# Designing a nanobody against a nuclear transport factor 2 family protein

The target is a nuclear transport factor 2 family protein: MPQTITQTVTDYVHAMAYADEGLMRDVFDPRASIVGTFEGEIEWLSLEDFVDQMRKSERGLPDHDPAFEIMGIDKEGDSASVKLTTRFDGMDFYEYLSLLERDGSWSIVHKLYHIKP

The starting nanobody, numbered sequentially along its chain: QVQLQESGGGLVQPGGSLRLSCAASGSISDDYTVGWYRQAPGKQREPVAISFPSDGEEYAEPVKGRFTISRDNAQNKVYLQMNSLKPEDTAVYYCWLFDNERDENSWGQGTQVTVSS

Modelled complex:
């Protein structure tokens, strides 16, 4: 089923909240990177590193829909940028997603995150 | 910052139609992304329809084929035509605008749509 920008972002947030590895691989391009600063160090992960990190986490399952807000979407042809706020593991994030459209579906090719103070 | 005001909500029977209108206090640039979100009781606000400046529109899967977003930039208006309404469409509907040049978004106050048999 073709994925819109907003559905791809929603599915990404759900994949994080429920630690759903299959869904995470579905919303990301396999060559994607995930970058940000965590505990003073730059993280620069491949998708598989990110999925591994998610698998090893002992997160409890959420008891309701995960909290997020799309702050902005900028689209030009087959390219898009989305800024959103999310809440995972008691932390609030700004996230910047870069997406490409291929074969009628949008996939995340890069995630940059910033932990909100 | 652009201020947004929705109108056109109300009570309607299943299968009915409504047209929501959103008036902007300032000019709607051809470059703005505009859209409609909705929030049902006890749920997070979710995107319904997004209109991009270059071309194209996105619709959430539950409303695809039933709802149509349009904009009239000359009159600073955004519309949502809602056909074949269902009880699950009951929500407060919010107009949304993203100014990518200023990296700013704007929300309306919301208009209630109730679909009740």
């Amino acid at each position: 089923m073709p994925q819109t920008i907003t559905q791809t972002v929603t599915d990404y947030v759900h994949a994080m909240a429920y630690a759903d590895e299959g869904l995470m691989r579905d919303v990301f391009d396999p060559r994607a990177s995930i970058v940000g600063t965590f505990e003073g160090e730059i993280e620069w992960l491949s998708l598989e590193d990110f999925v591994d990190q998610m698998r090893k986490s002992e997160r409890g399952l959420p008891d309701h829909d995960p909290a997020f807000e799309i702050m902005g979407i900028d689209k030009e042809g087959d390219s898009a940028s989305v800024k959103l706020t999310t809440r995972f593991d008691g932390m609030d994030f700004y996230e910047y997603l870069s997406l490409l459209e291929r074969d009628g579906s949008w996939s995340i090719v890069h995630k940059l995150y910033h932990i909100k103070p | 910052q652009v201020q947004l005001q929705e109108s056109g909500g109300g009570l309607v029977q299943p299968g009915g139609s409504l047209r929501l209108s959103c008036a902007a206090s300032g000019s709607i640039s051809d470059d703005y992304t505009v859209g409609w979100y909705r929030q049902a009781p006890g749920k997070q606000r979710e995107p319904v329809a997004i209109s991009f400046p270059s071309d194209g529109e996105e619709y959430a899967e539950p409303v695809k084929g039933r709802f149509t977003i349009s904009r009239d930039n000359a009159q600073n208006k955004v519309y949502l035509q809602m056909n074949s309404l269902k009880p699950e469409d009951t929500a407060v509907y919010y107009c949304w605008l993203f100014d990518n040049e200023r990296d700013e978004n704007s929300w309306g106050q919301g208009t209630q749509v109730t679909v009740s048999s």

All structures and outcomes here are computed predictions, untested by experiment.

1. The N105I variant is predicted to bind far less well than the starting design, our first baseline. In the binder's CDR3, Asn105 hydrogen bonds to the backbone of target Met71, which lies in a strand. Isoleucine's side chain cannot make that bond, which may explain why the variant cannot be placed reliably on the target.

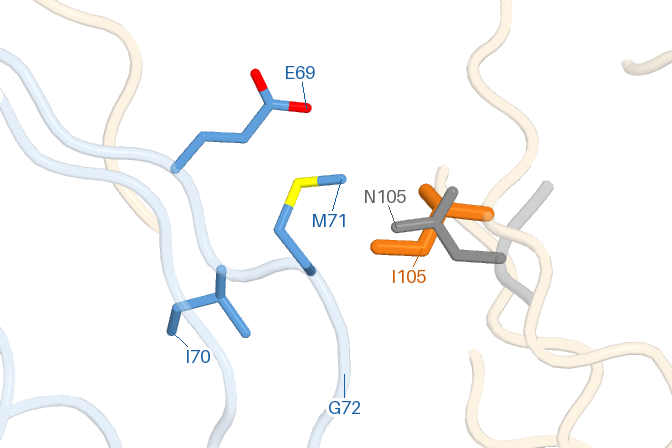
N105I near target Glu69 to Gly72, with the old side chain in gray, the new one in orange and target residues in blue. The close-ups each come from a single predicted structure, whose polar contacts are dashed; the discussion ignores those that don't recur across predictions.

2. For predicted binding, E58N is very harmful. The binder's Glu58, in CDR2, rests against target Thr4 and Ile5 and hydrogen bonds to the backbone of Ile5 and Thr6, as well as to the Thr6 side chain. Asparagine is shorter and uncharged, so it probably sustains this network poorly, and no dependable binding arrangement emerges.

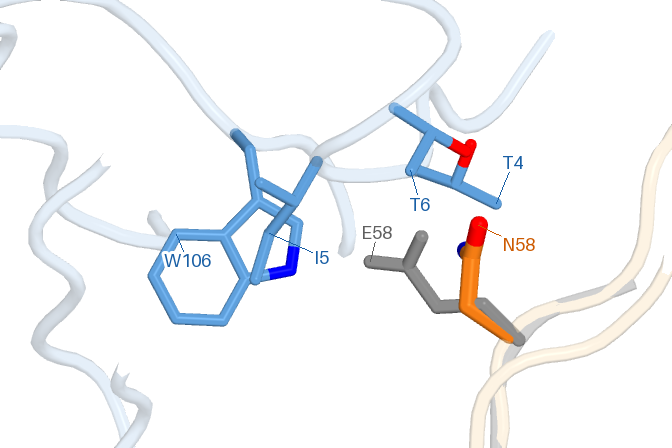
E58N laid onto the baseline pose, near target Thr4, Ile5, Thr6 and Trp106.

3. When E58D is modeled, the complex is destabilized. Aspartate keeps the charge and the same contacts with target Thr4, Ile5 and Thr6. Elsewhere, binder Tyr37, Lys43 and Pro47 gain contacts, but binder Phe98 leaves target Ile73 and binder Asn100 loses its hydrogen bond to target Asp74. The shorter side chain may hold its partners only by shifting the binder, at a cost to CDR3.

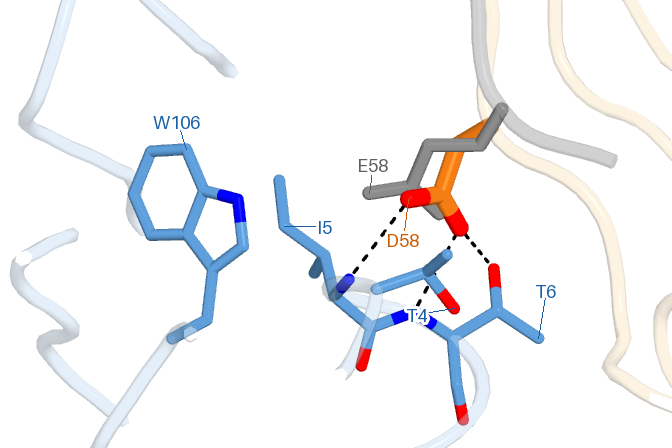
E58D near target Thr4, Ile5, Thr6 and Trp106.

4. Given F98N, the binder is predicted to bind worse. Its CDR3 residue Phe98 lies against target Gly72 and Ile73, whereas asparagine hydrogen bonds to the backbone of target Met71 and Ile73. Nearby packing rearranges, and binder Asn100 and Asn105 lose their hydrogen bonds. Glycine leaves a flat patch on a strand, and covering it with a ring seems worth more than the new polar contacts.

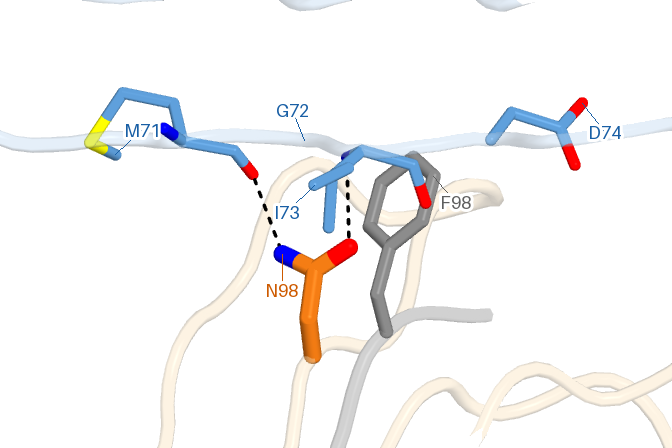
F98N near target Met71, Gly72, Ile73 and Asp74.

5. The predicted effect of I50D/E58P on binding is strongly negative, and the binder's placement becomes uncertain. Its Ile50, in CDR2, only grazes target Thr6, and aspartate puts a charge in place of that hydrophobic side chain. Proline removes the carboxylate with which binder Glu58 grips target Ile5 and Thr6. Either change could be responsible.

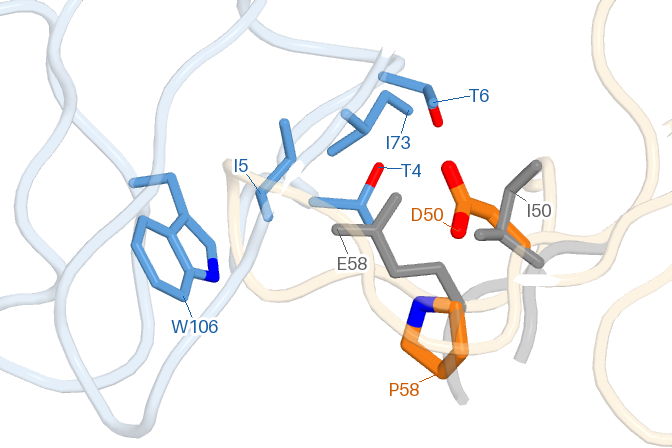
I50D/E58P laid onto the baseline pose, near target Thr4, Ile5, Thr6 and Ile73.

6. According to the prediction, S54G leaves the binder about as good at holding the target. Its CDR2 residue Ser54 only brushes target Lys75 and Glu76, and glycine makes no lasting contact. The serine apparently contributes little, and the starting design remains the baseline.

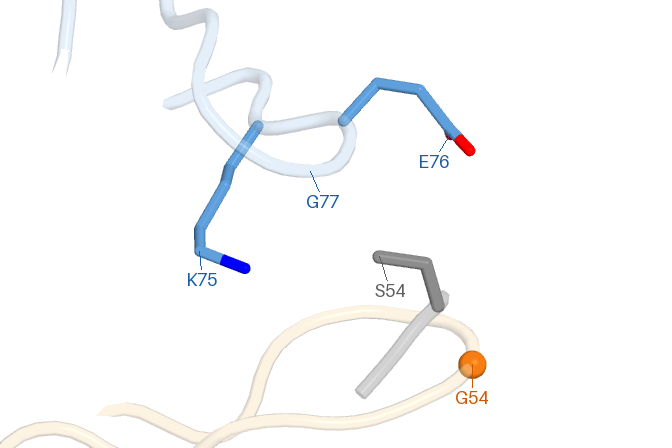
S54G near target Lys75, Glu76 and Gly77.

7. The F52L/N105D variant falls far below the baseline in predicted binding, with no trustworthy pose. The binder's Phe52, in CDR2, sits against target Ile73 and Lys75, and leucine offers a smaller, nonaromatic surface. At binder position 105, aspartate lacks the amide that can donate a hydrogen bond to the backbone of target Met71. Both losses are plausible causes, and this pair cannot separate them.

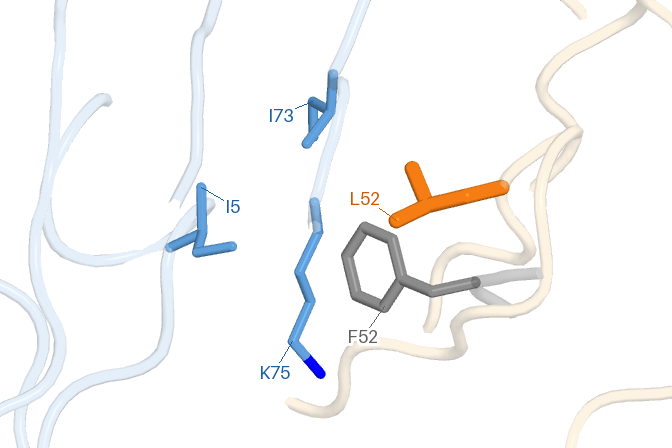
F52L near target Ile5, Ile73 and Lys75.

8. I50T is very harmful to modeled binding, and the complex can no longer be predicted with confidence. The slight contact between binder Ile50 and target Thr6 does not explain so large an effect. Perhaps isoleucine supports the shape of CDR2 in a way that polar residues cannot.

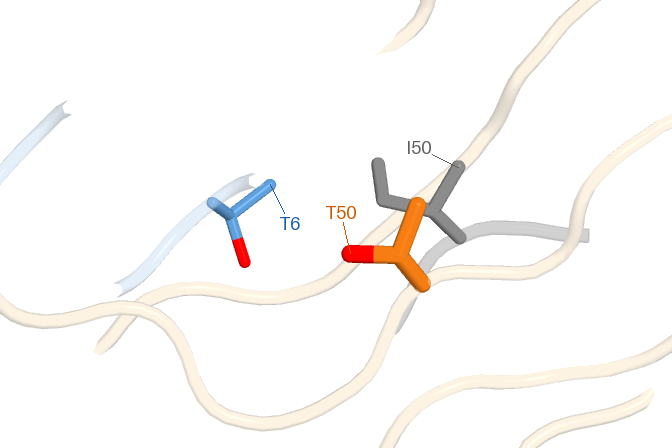
I50T near target Thr6.

9. When S54D is modeled, the complex is stabilized. Where serine hardly reached the target, binder Asp54 forms a salt bridge with target Lys75 and a hydrogen bond to the backbone of Gly77, in the loop just past the strand. These probably outweigh the loss of binder Asp55's backbone hydrogen bond to Lys75. The S54D design becomes the baseline.

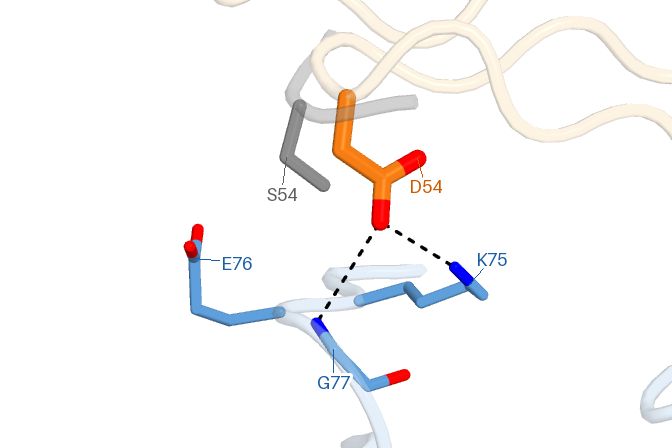
S54D near target Lys75, Glu76 and Gly77.

10. With F52D/D103N, the binder is expected to bind much worse, and its position on the target is unresolved. Aspartate replaces the ring that covers target Ile73 and Lys75, putting a charge beside a hydrophobic side chain. Asparagine neutralizes binder Asp103 in CDR3, which in this baseline is only in marginal contact with target Lys83. The lost ring looks the likelier cause, but neither change is isolated.

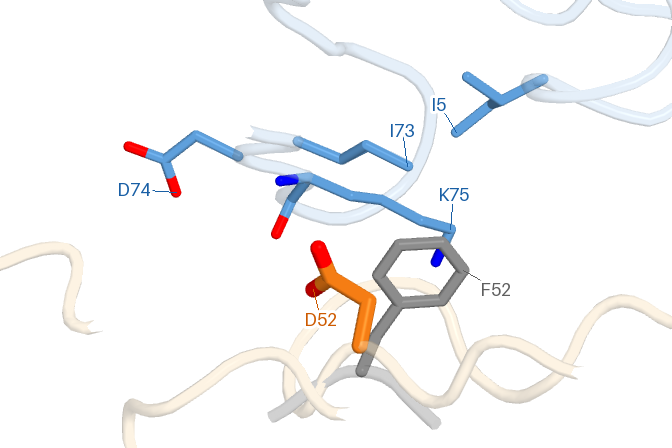
F52D laid onto the baseline pose, near target Ile5, Ile73, Asp74 and Lys75.

11. The computed effect of F52Y on binding is neutral. Binder Tyr52 keeps the ring against target Ile73 and Lys75 and also reaches target Ile5, while binder Glu58 shifts its packing from Ile5 to Thr6. The site evidently has room for a hydroxyl, with no net gain here, so the change is not kept.

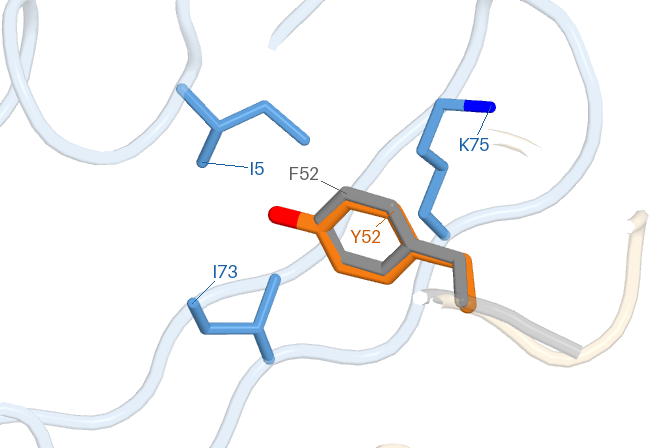
F52Y near target Ile5, Ile73 and Lys75.

12. According to the prediction, E58K/F98L makes the binder far worse at holding the target and leaves the pose in doubt. Lysine reverses the charge facing target Ile5 and Thr6 and cannot accept hydrogen bonds as glutamate does. Leucine removes the flat ring over target Gly72 and Ile73. Both positions have already proved sensitive, so the blame cannot be assigned.

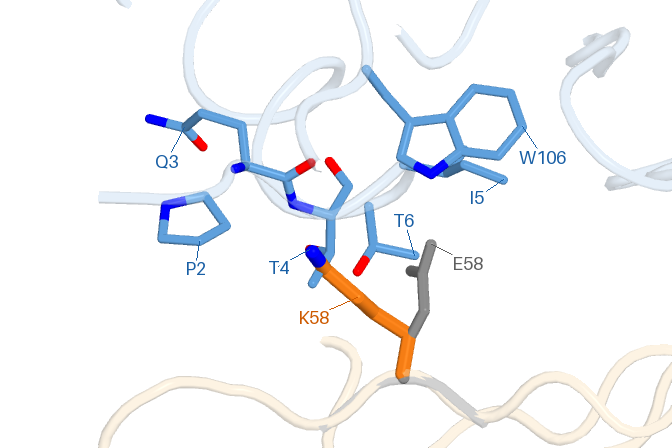
E58K laid onto the baseline pose, near target Pro2 to Thr6 and Trp106.

13. The D54E variant underperforms the baseline in predicted binding. The longer side chain loses the salt bridge to target Lys75 and the bond to the Gly77 backbone, and brings its negative charge close to target Glu76. Binder Phe98 gains contact with target Met71, apparently too little to compensate. Reach seems to matter here as much as charge.

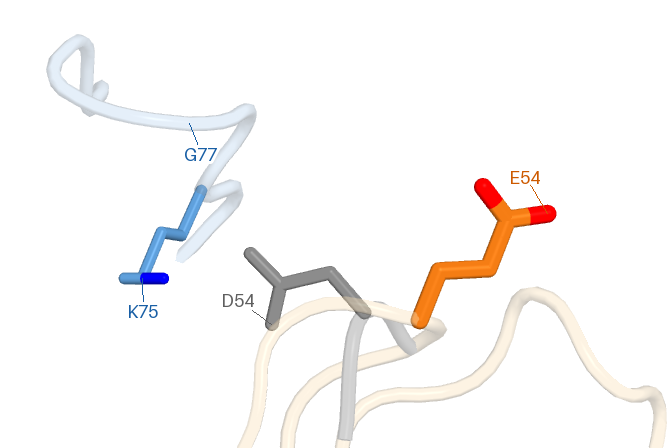
D54E near target Lys75 and Gly77.

14. For predicted binding, N105E is very harmful, and no reliable complex is found. Like isoleucine and aspartate, glutamate lacks a side-chain donor to replace binder Asn105's hydrogen bond to the target Met71 backbone. It may also be repelled by nearby target Glu69, though the missing amide is what all these replacements share.

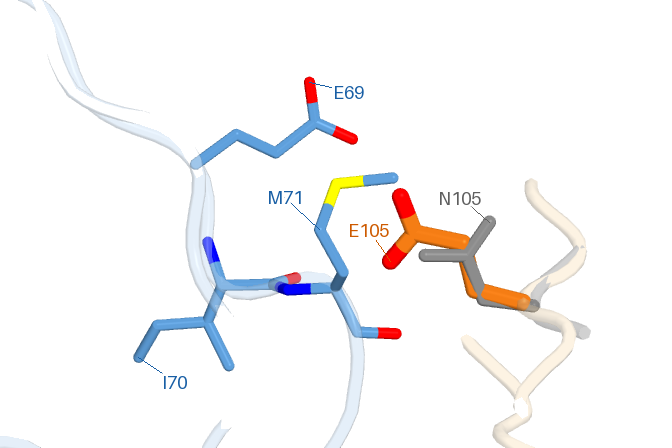
N105E laid onto the baseline pose, near target Glu69, Ile70 and Met71.

15. When F52Y/F98Y is modeled, the complex is stabilized. Binder Tyr52 again adds target Ile5 to its contacts with Ile73 and Lys75. Binder Tyr98 still covers target Gly72 and Ile73 but extends to Met71, and binder Trp96 gains contact with Ile73. Since F52Y alone is neutral on the same baseline, the gain probably comes from F98Y, by itself or in concert with Tyr52. Both changes enter the baseline.

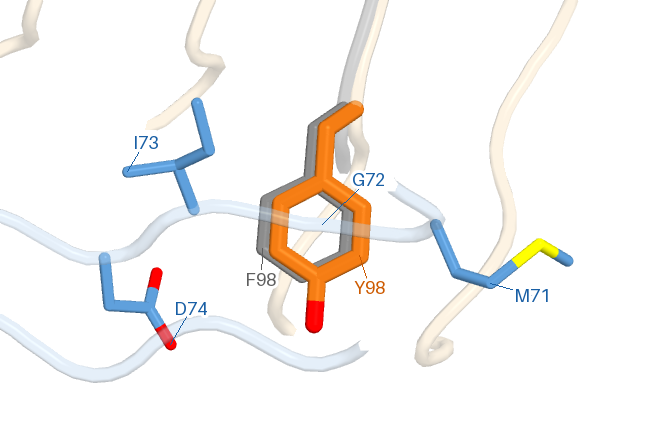
F98Y near target Met71, Gly72, Ile73 and Asp74.

16. If the binder is given P53A, it is predicted to bind better. Neither proline nor alanine at this CDR2 position keeps in contact with the target, so the effect appears indirect. Binder Asp54 gains packing against target Glu76, and binder Asn100 against target Asp74. Removing proline's backbone constraint may let the loop settle more closely. The change is kept.

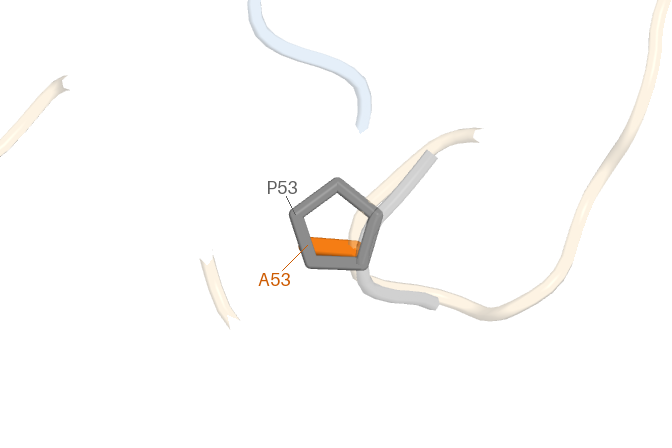
P53A, with no target residue close enough to be drawn.

The best design carries F52Y/P53A/S54D/F98Y and is predicted to bind far better than the start, with a confidently modeled interface: QVQLQESGGGLVQPGGSLRLSCAASGSISDDYTVGWYRQAPGKQREPVAISYADDGEEYAEPVKGRFTISRDNAQNKVYLQMNSLKPEDTAVYYCWLYDNERDENSWGQGTQVTVSS

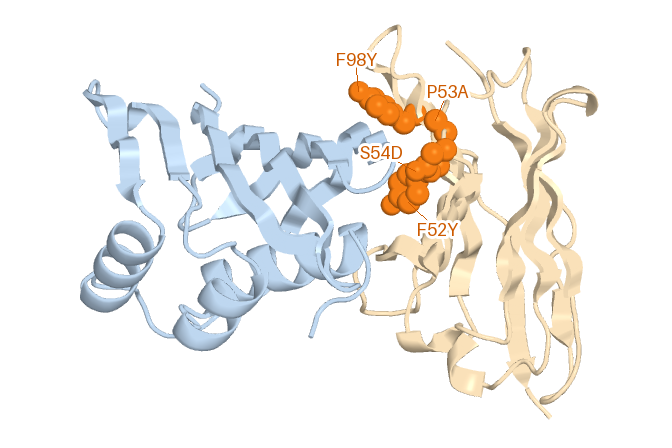
The final complex, with the target in pale blue, the binder in pale orange and the side chains that differ from the start as orange spheres.

The predictions favor a binder that covers the target strand from Met71 to Lys75 with aromatic rings and pins it with well-placed polar groups. Binder position 98 suits a ring over target Gly72 and Ile73, and position 52 a ring against Ile73 and Lys75. The best design has tyrosine at both, with binder Trp96 also on Gly72. Binder Asn105 supplies an amide for the target Met71 backbone, while binder Thr33, Asn100 and Asp103 engage the target's Ile73 backbone, Asp74 and Lys83, respectively.

The favored acids differ in length: glutamate at binder position 58 for target Thr4 to Thr6, and aspartate at 54 for target Lys75 and Gly77. Although they make little or no contact, binder position 50 does best as isoleucine, and 53 does better as alanine than as proline. The predictions argue against swapping the lengths of those acids, removing the charge at 58 or the amide at 105, making position 50 polar, or trading aromatic cover for small polar side chains, even when these add hydrogen bonds.